Engineer: The target is a beta-lactamase-inhibitor-like, PepSY-like domain-containing protein from Deminuibacter soli.

Target sequence: MTTAAFADGKVNAKALNHFKTNFKNAEGVEWKNNADYTRASFTWNNQHMEVFYDENGEILASSRAITLKELPINAQAKLDGKYSEYTATEAIELNSEKDGMSYYVSLVKDNTKLVLQIATDGSMSIFKKSHL

Starting nanobody, numbered sequentially along the chain: QVQLVETGGGSVQAGDSLTLSCAASERSFSTYNIGWYRQVPGKEREPVAALYWLSGITNYADSVEGRFTISRDNAKNTMYLRMSSLKPEDTAVYYCAAIRESIFGPPYTYWGQGTQVTVSS

The structures are modelled, and every effect on binding is likewise a computed judgement, drawn from how a structure prediction model rated the interface, not a measurement.

Engineer: The first design makes two changes in CDR3, F104E and Y108K. What do the old side chains do?

Analyst: F104 sits among target F52, I92, L94, Y104 and F127, a largely nonpolar patch. Y108 lies against target E30, K32 and S41 and hydrogen-bonds to R39. With both changes, predicted affinity is far lower, so the template stays as it is. E104 keeps only F52, and K108 has no steady contact. Binder R100 also loses its hydrogen bonds to G28 and S41, while E101 gains a salt bridge with K113. A likely reason is that a charged side chain suits the nonpolar patch poorly, though the pair doesn't separate the two changes.

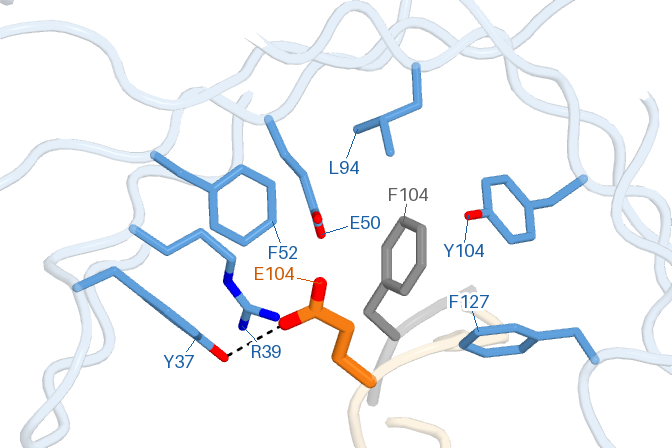
Close-up of F104E, with the old side chain in gray, the new one in orange and target residues Y37, R39, E50, F52, L94, Y104 and F127 in blue. These views use one predicted model apiece and draw its polar contacts as dashes; the discussion ignores those that don't recur across predictions.

Engineer: What about Y108I alone, with F104 kept?

Analyst: The starting contacts of Y108 are the same: target E30, K32 and S41, plus the hydrogen bond to R39. The change is predicted to be neutral, and the template is unchanged. I108 touches only E30, and R100 again loses its bonds to G28 and S41. In exchange, the backbones of binder F104 and P106 hydrogen-bond to target Y37 and R39. These gains may offset the losses. The R100 losses appear here without a predicted penalty, so they are a poor explanation for the previous design.

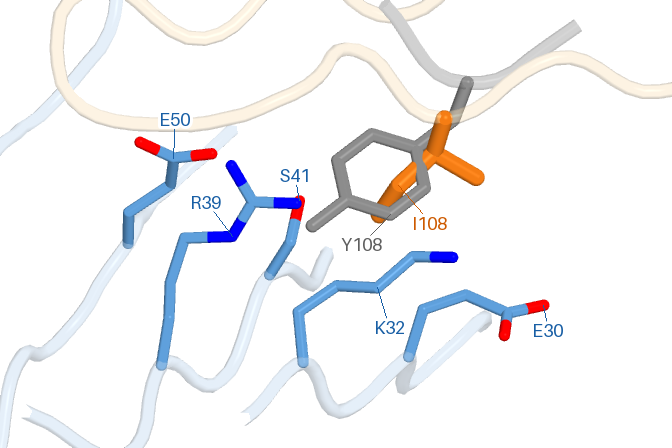
Close-up of Y108I with target residues E30, K32, R39, S41 and E50.

Engineer: The next design pairs R100F with S102G, both in CDR3.

Analyst: R100 hydrogen-bonds to target S41 and H48 and to the backbones of G28 and S41, and it rests on H48. S102 hydrogen-bonds to target R39 and E50. The double change is predicted to destabilize the complex severely, and it is not kept. The nanobody takes a different pose, in which F100 meets target F127 and G102 only grazes Y37 and R39. Both replacements remove polar side chains that were hydrogen-bonded, which may be the cause, but the two can't be told apart.

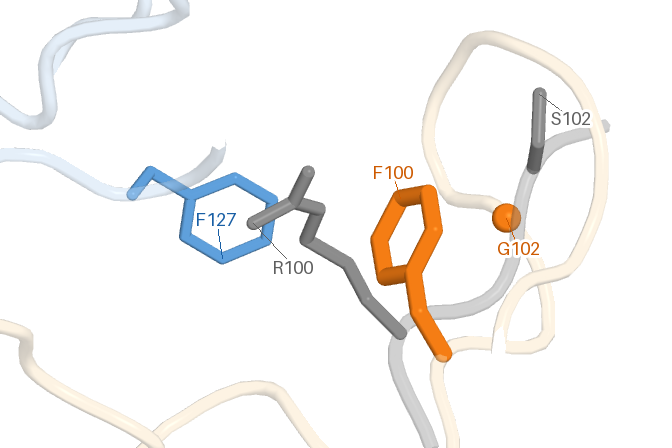
Close-up of R100F in the R100F and S102G design, the old binder laid onto the new pose, with target residue F127.

Engineer: Now Y32D in CDR1 together with L54D in CDR2.

Analyst: Y32 has only a slight contact with target T43. L54 is much busier, lying against T67, L68, A88, T89, E90 and A91. With both changes, the nanobody is expected to be a far weaker binder, and the template stands. The model gives no placement reliable enough to read new contacts from. Putting an acid where L54 sits, close to target E90, is a plausible problem, but Y32D changes at the same time.

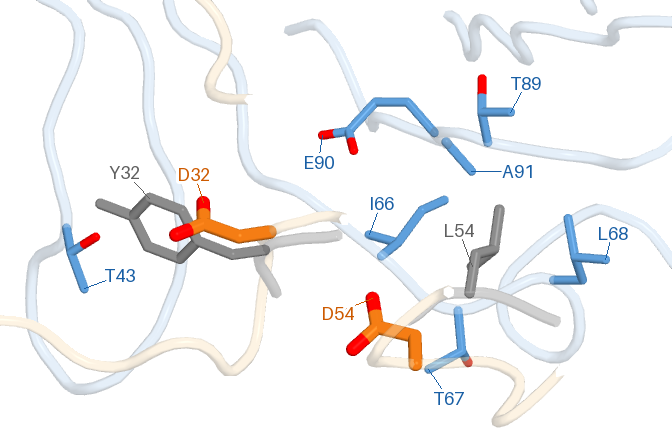
Close-up of L54D and Y32D, the variant laid onto the earlier design's pose, with target residues T43, I66, T67, L68, T89, E90 and A91.

Engineer: Next come T31S in CDR1 and Y108L in CDR3.

Analyst: T31 makes light contact with target H48 and E90. Y108 still has E30, K32, S41 and its hydrogen bond to R39. Predicted affinity increases, so both changes enter the template. The pose shifts: L108 rests on S41, S31 grazes H48, and Y52 reaches V108. R27 now hydrogen-bonds to the backbone of G28 and N33 to E90, while W53 loses its bond to E90 and R100 its bonds to the backbones of G28 and S41. The mix of gains and losses doesn't clearly explain the improvement, and neither change can claim it yet.

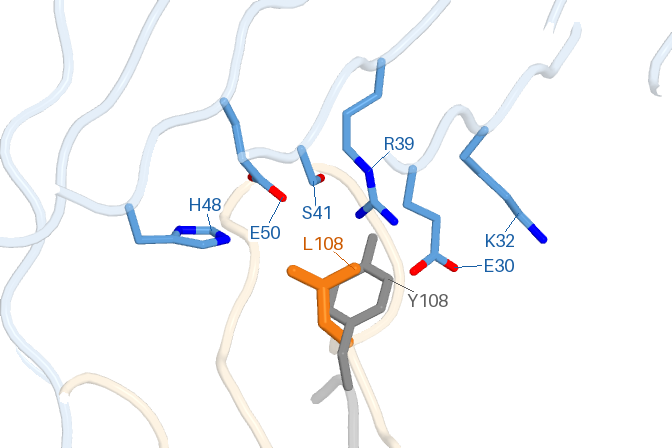
Close-up of Y108L with target residues E30, K32, R39, S41, H48 and E50.

Engineer: From that template, what do L54D and F104Y do together?

Analyst: L54 lies against target T67, L68, A88, T89, E90 and A91. F104 rests on F52 and L94, with a backbone hydrogen bond to Y37. The pair is predicted to be strongly deleterious and is dropped. D54 keeps T67 and hydrogen-bonds to the backbone of L68, but loses the rest. Y104 retains all the contacts of F104 and adds Y37. The losses therefore gather at position 54, where a charge replaces a nonpolar side chain. That points towards L54D without proving it.

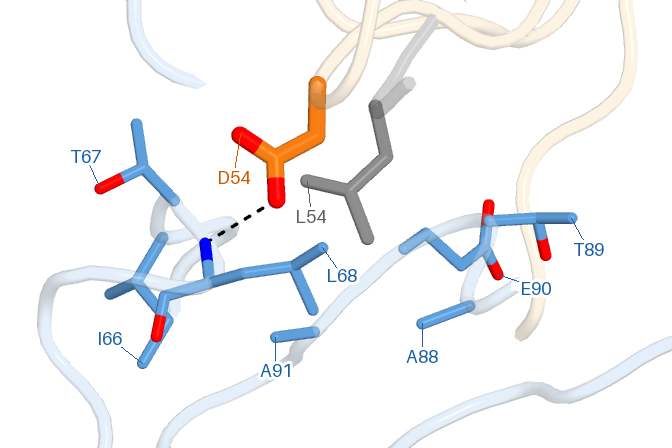
Close-up of L54D with target residues I66, T67, L68, A88, T89, E90 and A91.

Engineer: And L54Y with I103L?

Analyst: L54 has the same broad contacts as before, and I103 sits on target I92 and Y104. Predicted affinity decreases, and the template keeps L54 and I103. The pose shifts, leaving Y54 on I66 and T67 only. L103 touches L94 and Y104 and gains a backbone hydrogen bond to E50. R27 loses its contacts with G28, and N33 its bond to the backbone of T89. The larger, aromatic Y54 may fit poorly, but I103L could contribute as well.

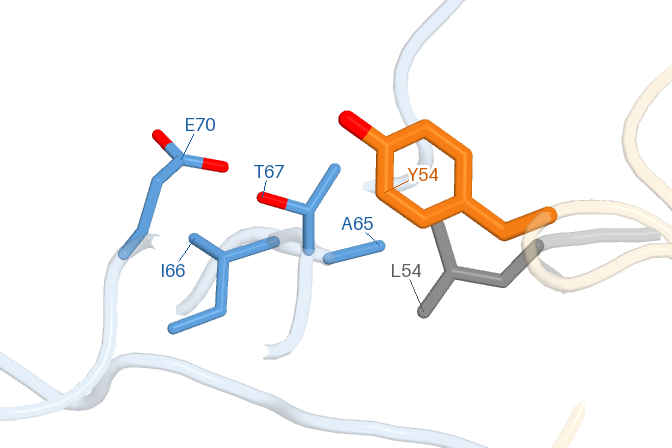
Close-up of L54Y, the old binder laid onto the new pose, with target residues A65, I66, T67 and E70.

Engineer: What if S31T restores the original residue at position 31?

Analyst: S31 only grazes target H48. The change is predicted to be neutral, so S31 stays. T31 touches H48 just as lightly. W53 regains a hydrogen bond to E90, while N33 loses one to the same residue. The two side chains are both small and polar, which fits the result. It also suggests that the earlier predicted gain came mainly from Y108L.

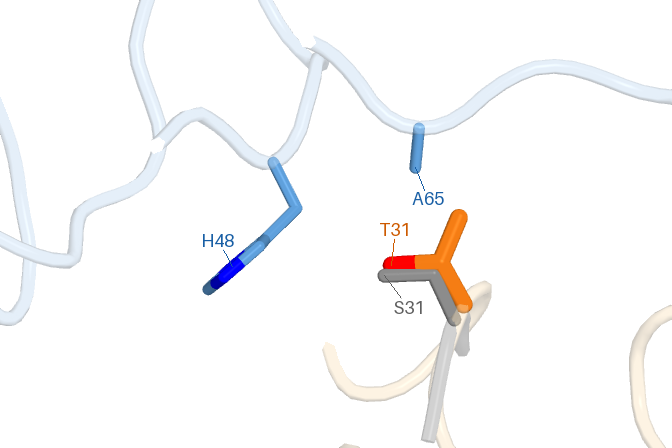
Close-up of S31T with target residues H48 and A65.

Engineer: The next design combines W53M in CDR2 with S102N in CDR3.

Analyst: W53 lies against target A65, and S102 hydrogen-bonds to R39 and E50. Together the changes make for a much weaker predicted binder, and neither is kept. M53 has no steady contact, and N102 only skims R39, E50 and E90. N33 also loses its bond to E90. N is polar like S but larger, so size may matter at 102. The loss of the W53 contact is an equally open explanation.

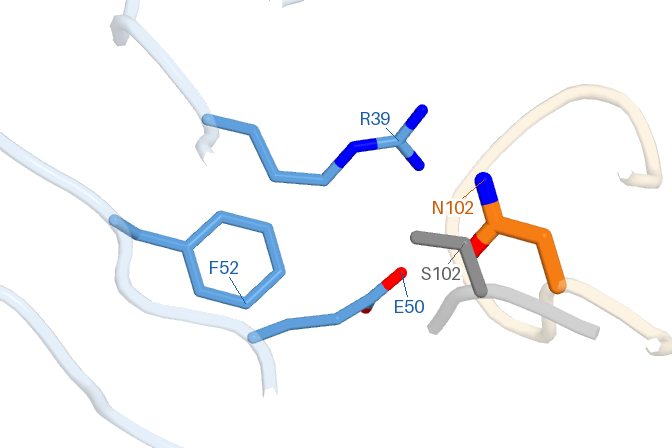
Close-up of S102N with target residues R39, E50 and F52.

Engineer: How about Y52R in CDR2 with E101P in CDR3?

Analyst: Y52 touches target T87, T89 and V108. E101 rests on E90, makes a backbone hydrogen bond to it, and forms a salt bridge with K113. The pair leaves predicted affinity about the same, and the template doesn't change. R52 keeps only T89, and P101 keeps only its contact with E90. N33 loses its hydrogen bonds as well, but I103 gains E90 and V115, and F104 gains I92. The added nonpolar contacts may compensate. Here, at least, losing the salt bridge carries no predicted penalty.

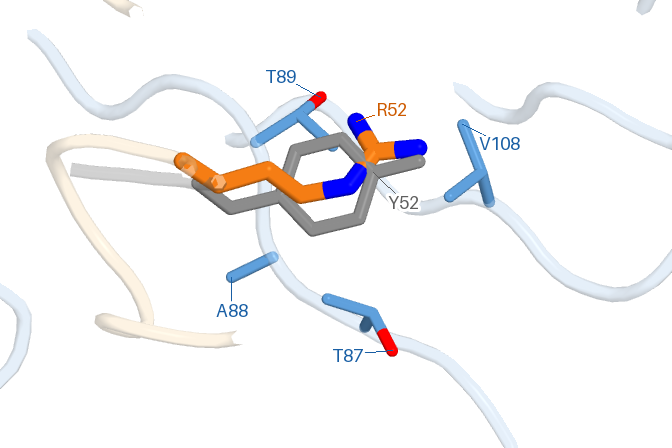
Close-up of Y52R with target residues T87, A88, T89 and V108.

Engineer: Now a single change at a familiar position, L54A.

Analyst: L54 still covers target T67, L68, A88, T89, E90 and A91. The change is predicted to be beneficial, and A54 joins the template. A54 touches only E90, but its backbone pairs with that of L68. In CDR1, R27 now reaches E27 and hydrogen-bonds to T43, and the backbone of S28 bonds to E27. A small, nonpolar residue may let this stretch settle closer to the target, which would also fit the poor predictions for the designs with D or Y here.

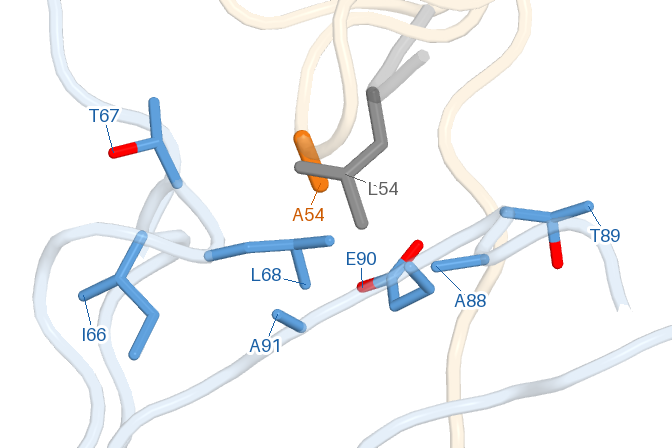
Close-up of L54A with target residues I66, T67, L68, A88, T89, E90 and A91.

Engineer: Then S31G in CDR1 and S55R in CDR2.

Analyst: In this template S31 hydrogen-bonds to the backbone of target H48. S55 touches L68 and A88 and hydrogen-bonds to the backbone of A88. The pair is predicted to destabilize the complex by a large margin, and both serines stay. The modelled placement is too uncertain to give new contacts. R is far larger than S and charged, so crowding at 55 is plausible, but G31 also removes a bonding side chain.

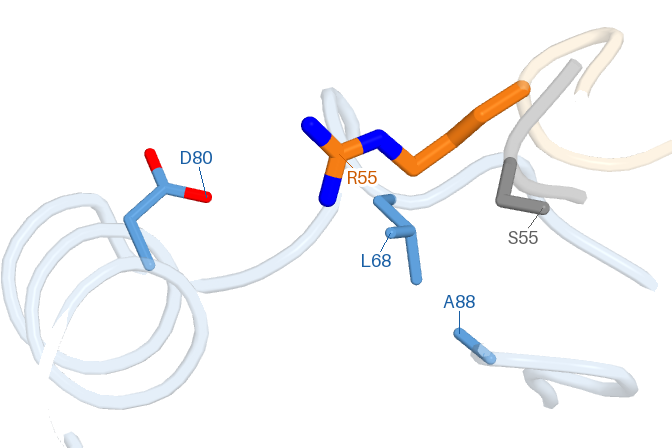
Close-up of S55R, the variant laid onto the earlier design's pose, with target residues L68, D80 and A88.

Engineer: What does S28T do in CDR1?

Analyst: S28 makes a backbone hydrogen bond to target E27. Predicted binding is essentially unchanged, and S28 remains. T28 keeps that bond and adds contact with N46, while R100 comes to rest on E90. Since the bond belongs to the backbone, swapping one small polar side chain for another probably matters little.

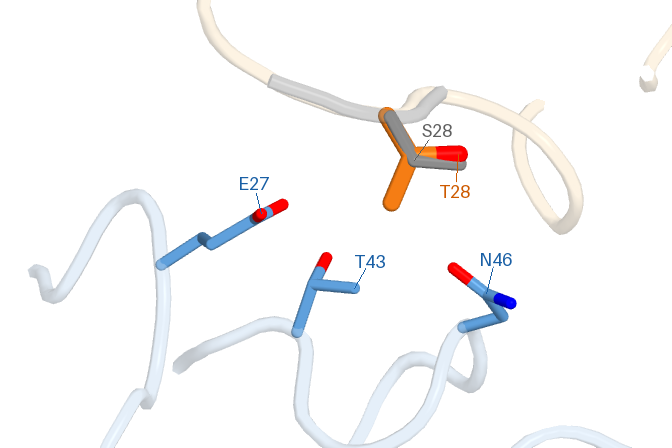
Close-up of S28T with target residues E27, T43 and N46.

Engineer: And T58A, at the end of CDR2?

Analyst: T58 has no steady contact with the target. The change is predicted to be neutral and isn't adopted. A58 has no steady contact either, which fits a position away from the interface.

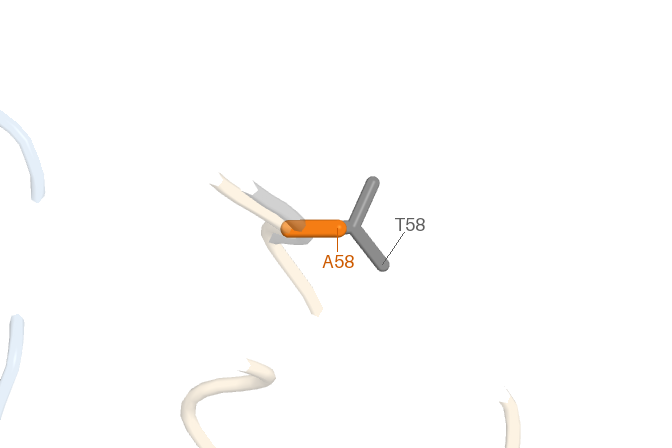
Close-up of T58A, with no target residue close enough to be drawn.

Engineer: What about G105Y in CDR3?

Analyst: G105 just brushes target R39. With Y there, the nanobody is expected to be a weaker binder, so G105 stays. Y105 does gain a hydrogen bond to Y37 and contact with R39. Meanwhile, neighbouring E101 loses its hydrogen bond to T89 and its backbone bond to E90. The bulk of Y may disturb the loop more than its new contacts repay.

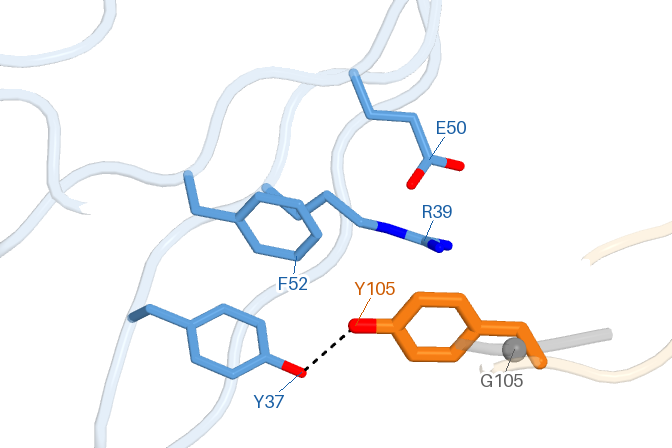
Close-up of G105Y with target residues Y37, R39, E50 and F52.

Engineer: Next, I57T in CDR2.

Analyst: I57 rests on target T87. Predicted affinity stays level, and I57 is retained. T57 holds the same contact, and P106 gains one with K32. The contact at 57 seems to tolerate either a nonpolar or a small polar side chain.

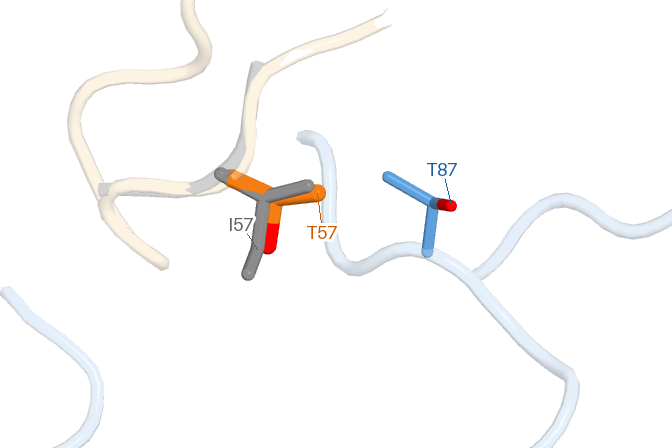
Close-up of I57T with target residue T87.

Engineer: The last design is E101L in CDR3.

Analyst: E101 hydrogen-bonds to target T89, makes a backbone bond to E90, and forms a salt bridge with K113, despite lying near the like charge of E90. Predicted affinity is lower, and E101 stays. L101 keeps the backbone bond and adds I92, but loses T89 and K113. Binder F104 also gives up L94, Y104 and its backbone bond to Y37. Those F104 losses may matter most, since E101P gave up the same salt bridge in a design predicted to be neutral.

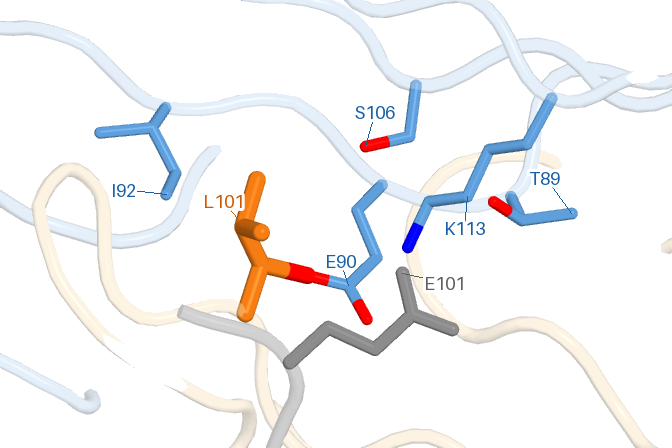
Close-up of E101L with target residues T89, E90, I92, S106 and K113.

Engineer: So which design ends up best?

Analyst: The template carrying T31S, Y108L and L54A, which is predicted to bind far better than the starting nanobody.

Final sequence: QVQLVETGGGSVQAGDSLTLSCAASERSFSSYNIGWYRQVPGKEREPVAALYWASGITNYADSVEGRFTISRDNAKNTMYLRMSSLKPEDTAVYYCAAIRESIFGPPLTYWGQGTQVTVSS

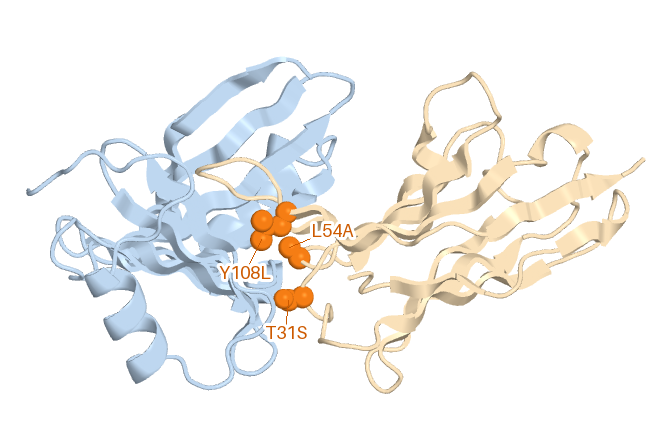
The whole final complex, with the target in pale blue, the binder in pale orange and the side chains that differ from the start as orange spheres.

Engineer: What does this target want from a binder?

Analyst: The predictions favor a nonpolar CDR3 tip. F104 fills the patch formed by target F52, I92, L94, Y104 and F127, with I103 beside it on I92, Y104 and V115. An acid at 104 looks risky, though it was tried only alongside another change. At 108, L is favored over Y, while I is about equal to Y.

CDR2 is favored when it lies close to the target. Position 54 wants something small and nonpolar: A is predicted to beat L, and the designs with D or Y there all fare worse, though always with a second change. W53 on A65, I66 and T67, and S55 on L68 and A88, are best kept, but their replacements were tested only in pairs.

Polar side chains serve the rest. S102 bonds to R39 and E50, and both designs that replace it are predicted to be much weaker, again with a partner change. R100 forms a salt bridge with E90, and R27 sits by E27, so positive charge suits these acidic spots. E101 is favored over L, yet P was tolerated alongside Y52R. G105 is better left small. Positions 28, 57 and 58 tolerate the modest swaps tried, as 31 does between S and T, so they offer little predicted gain.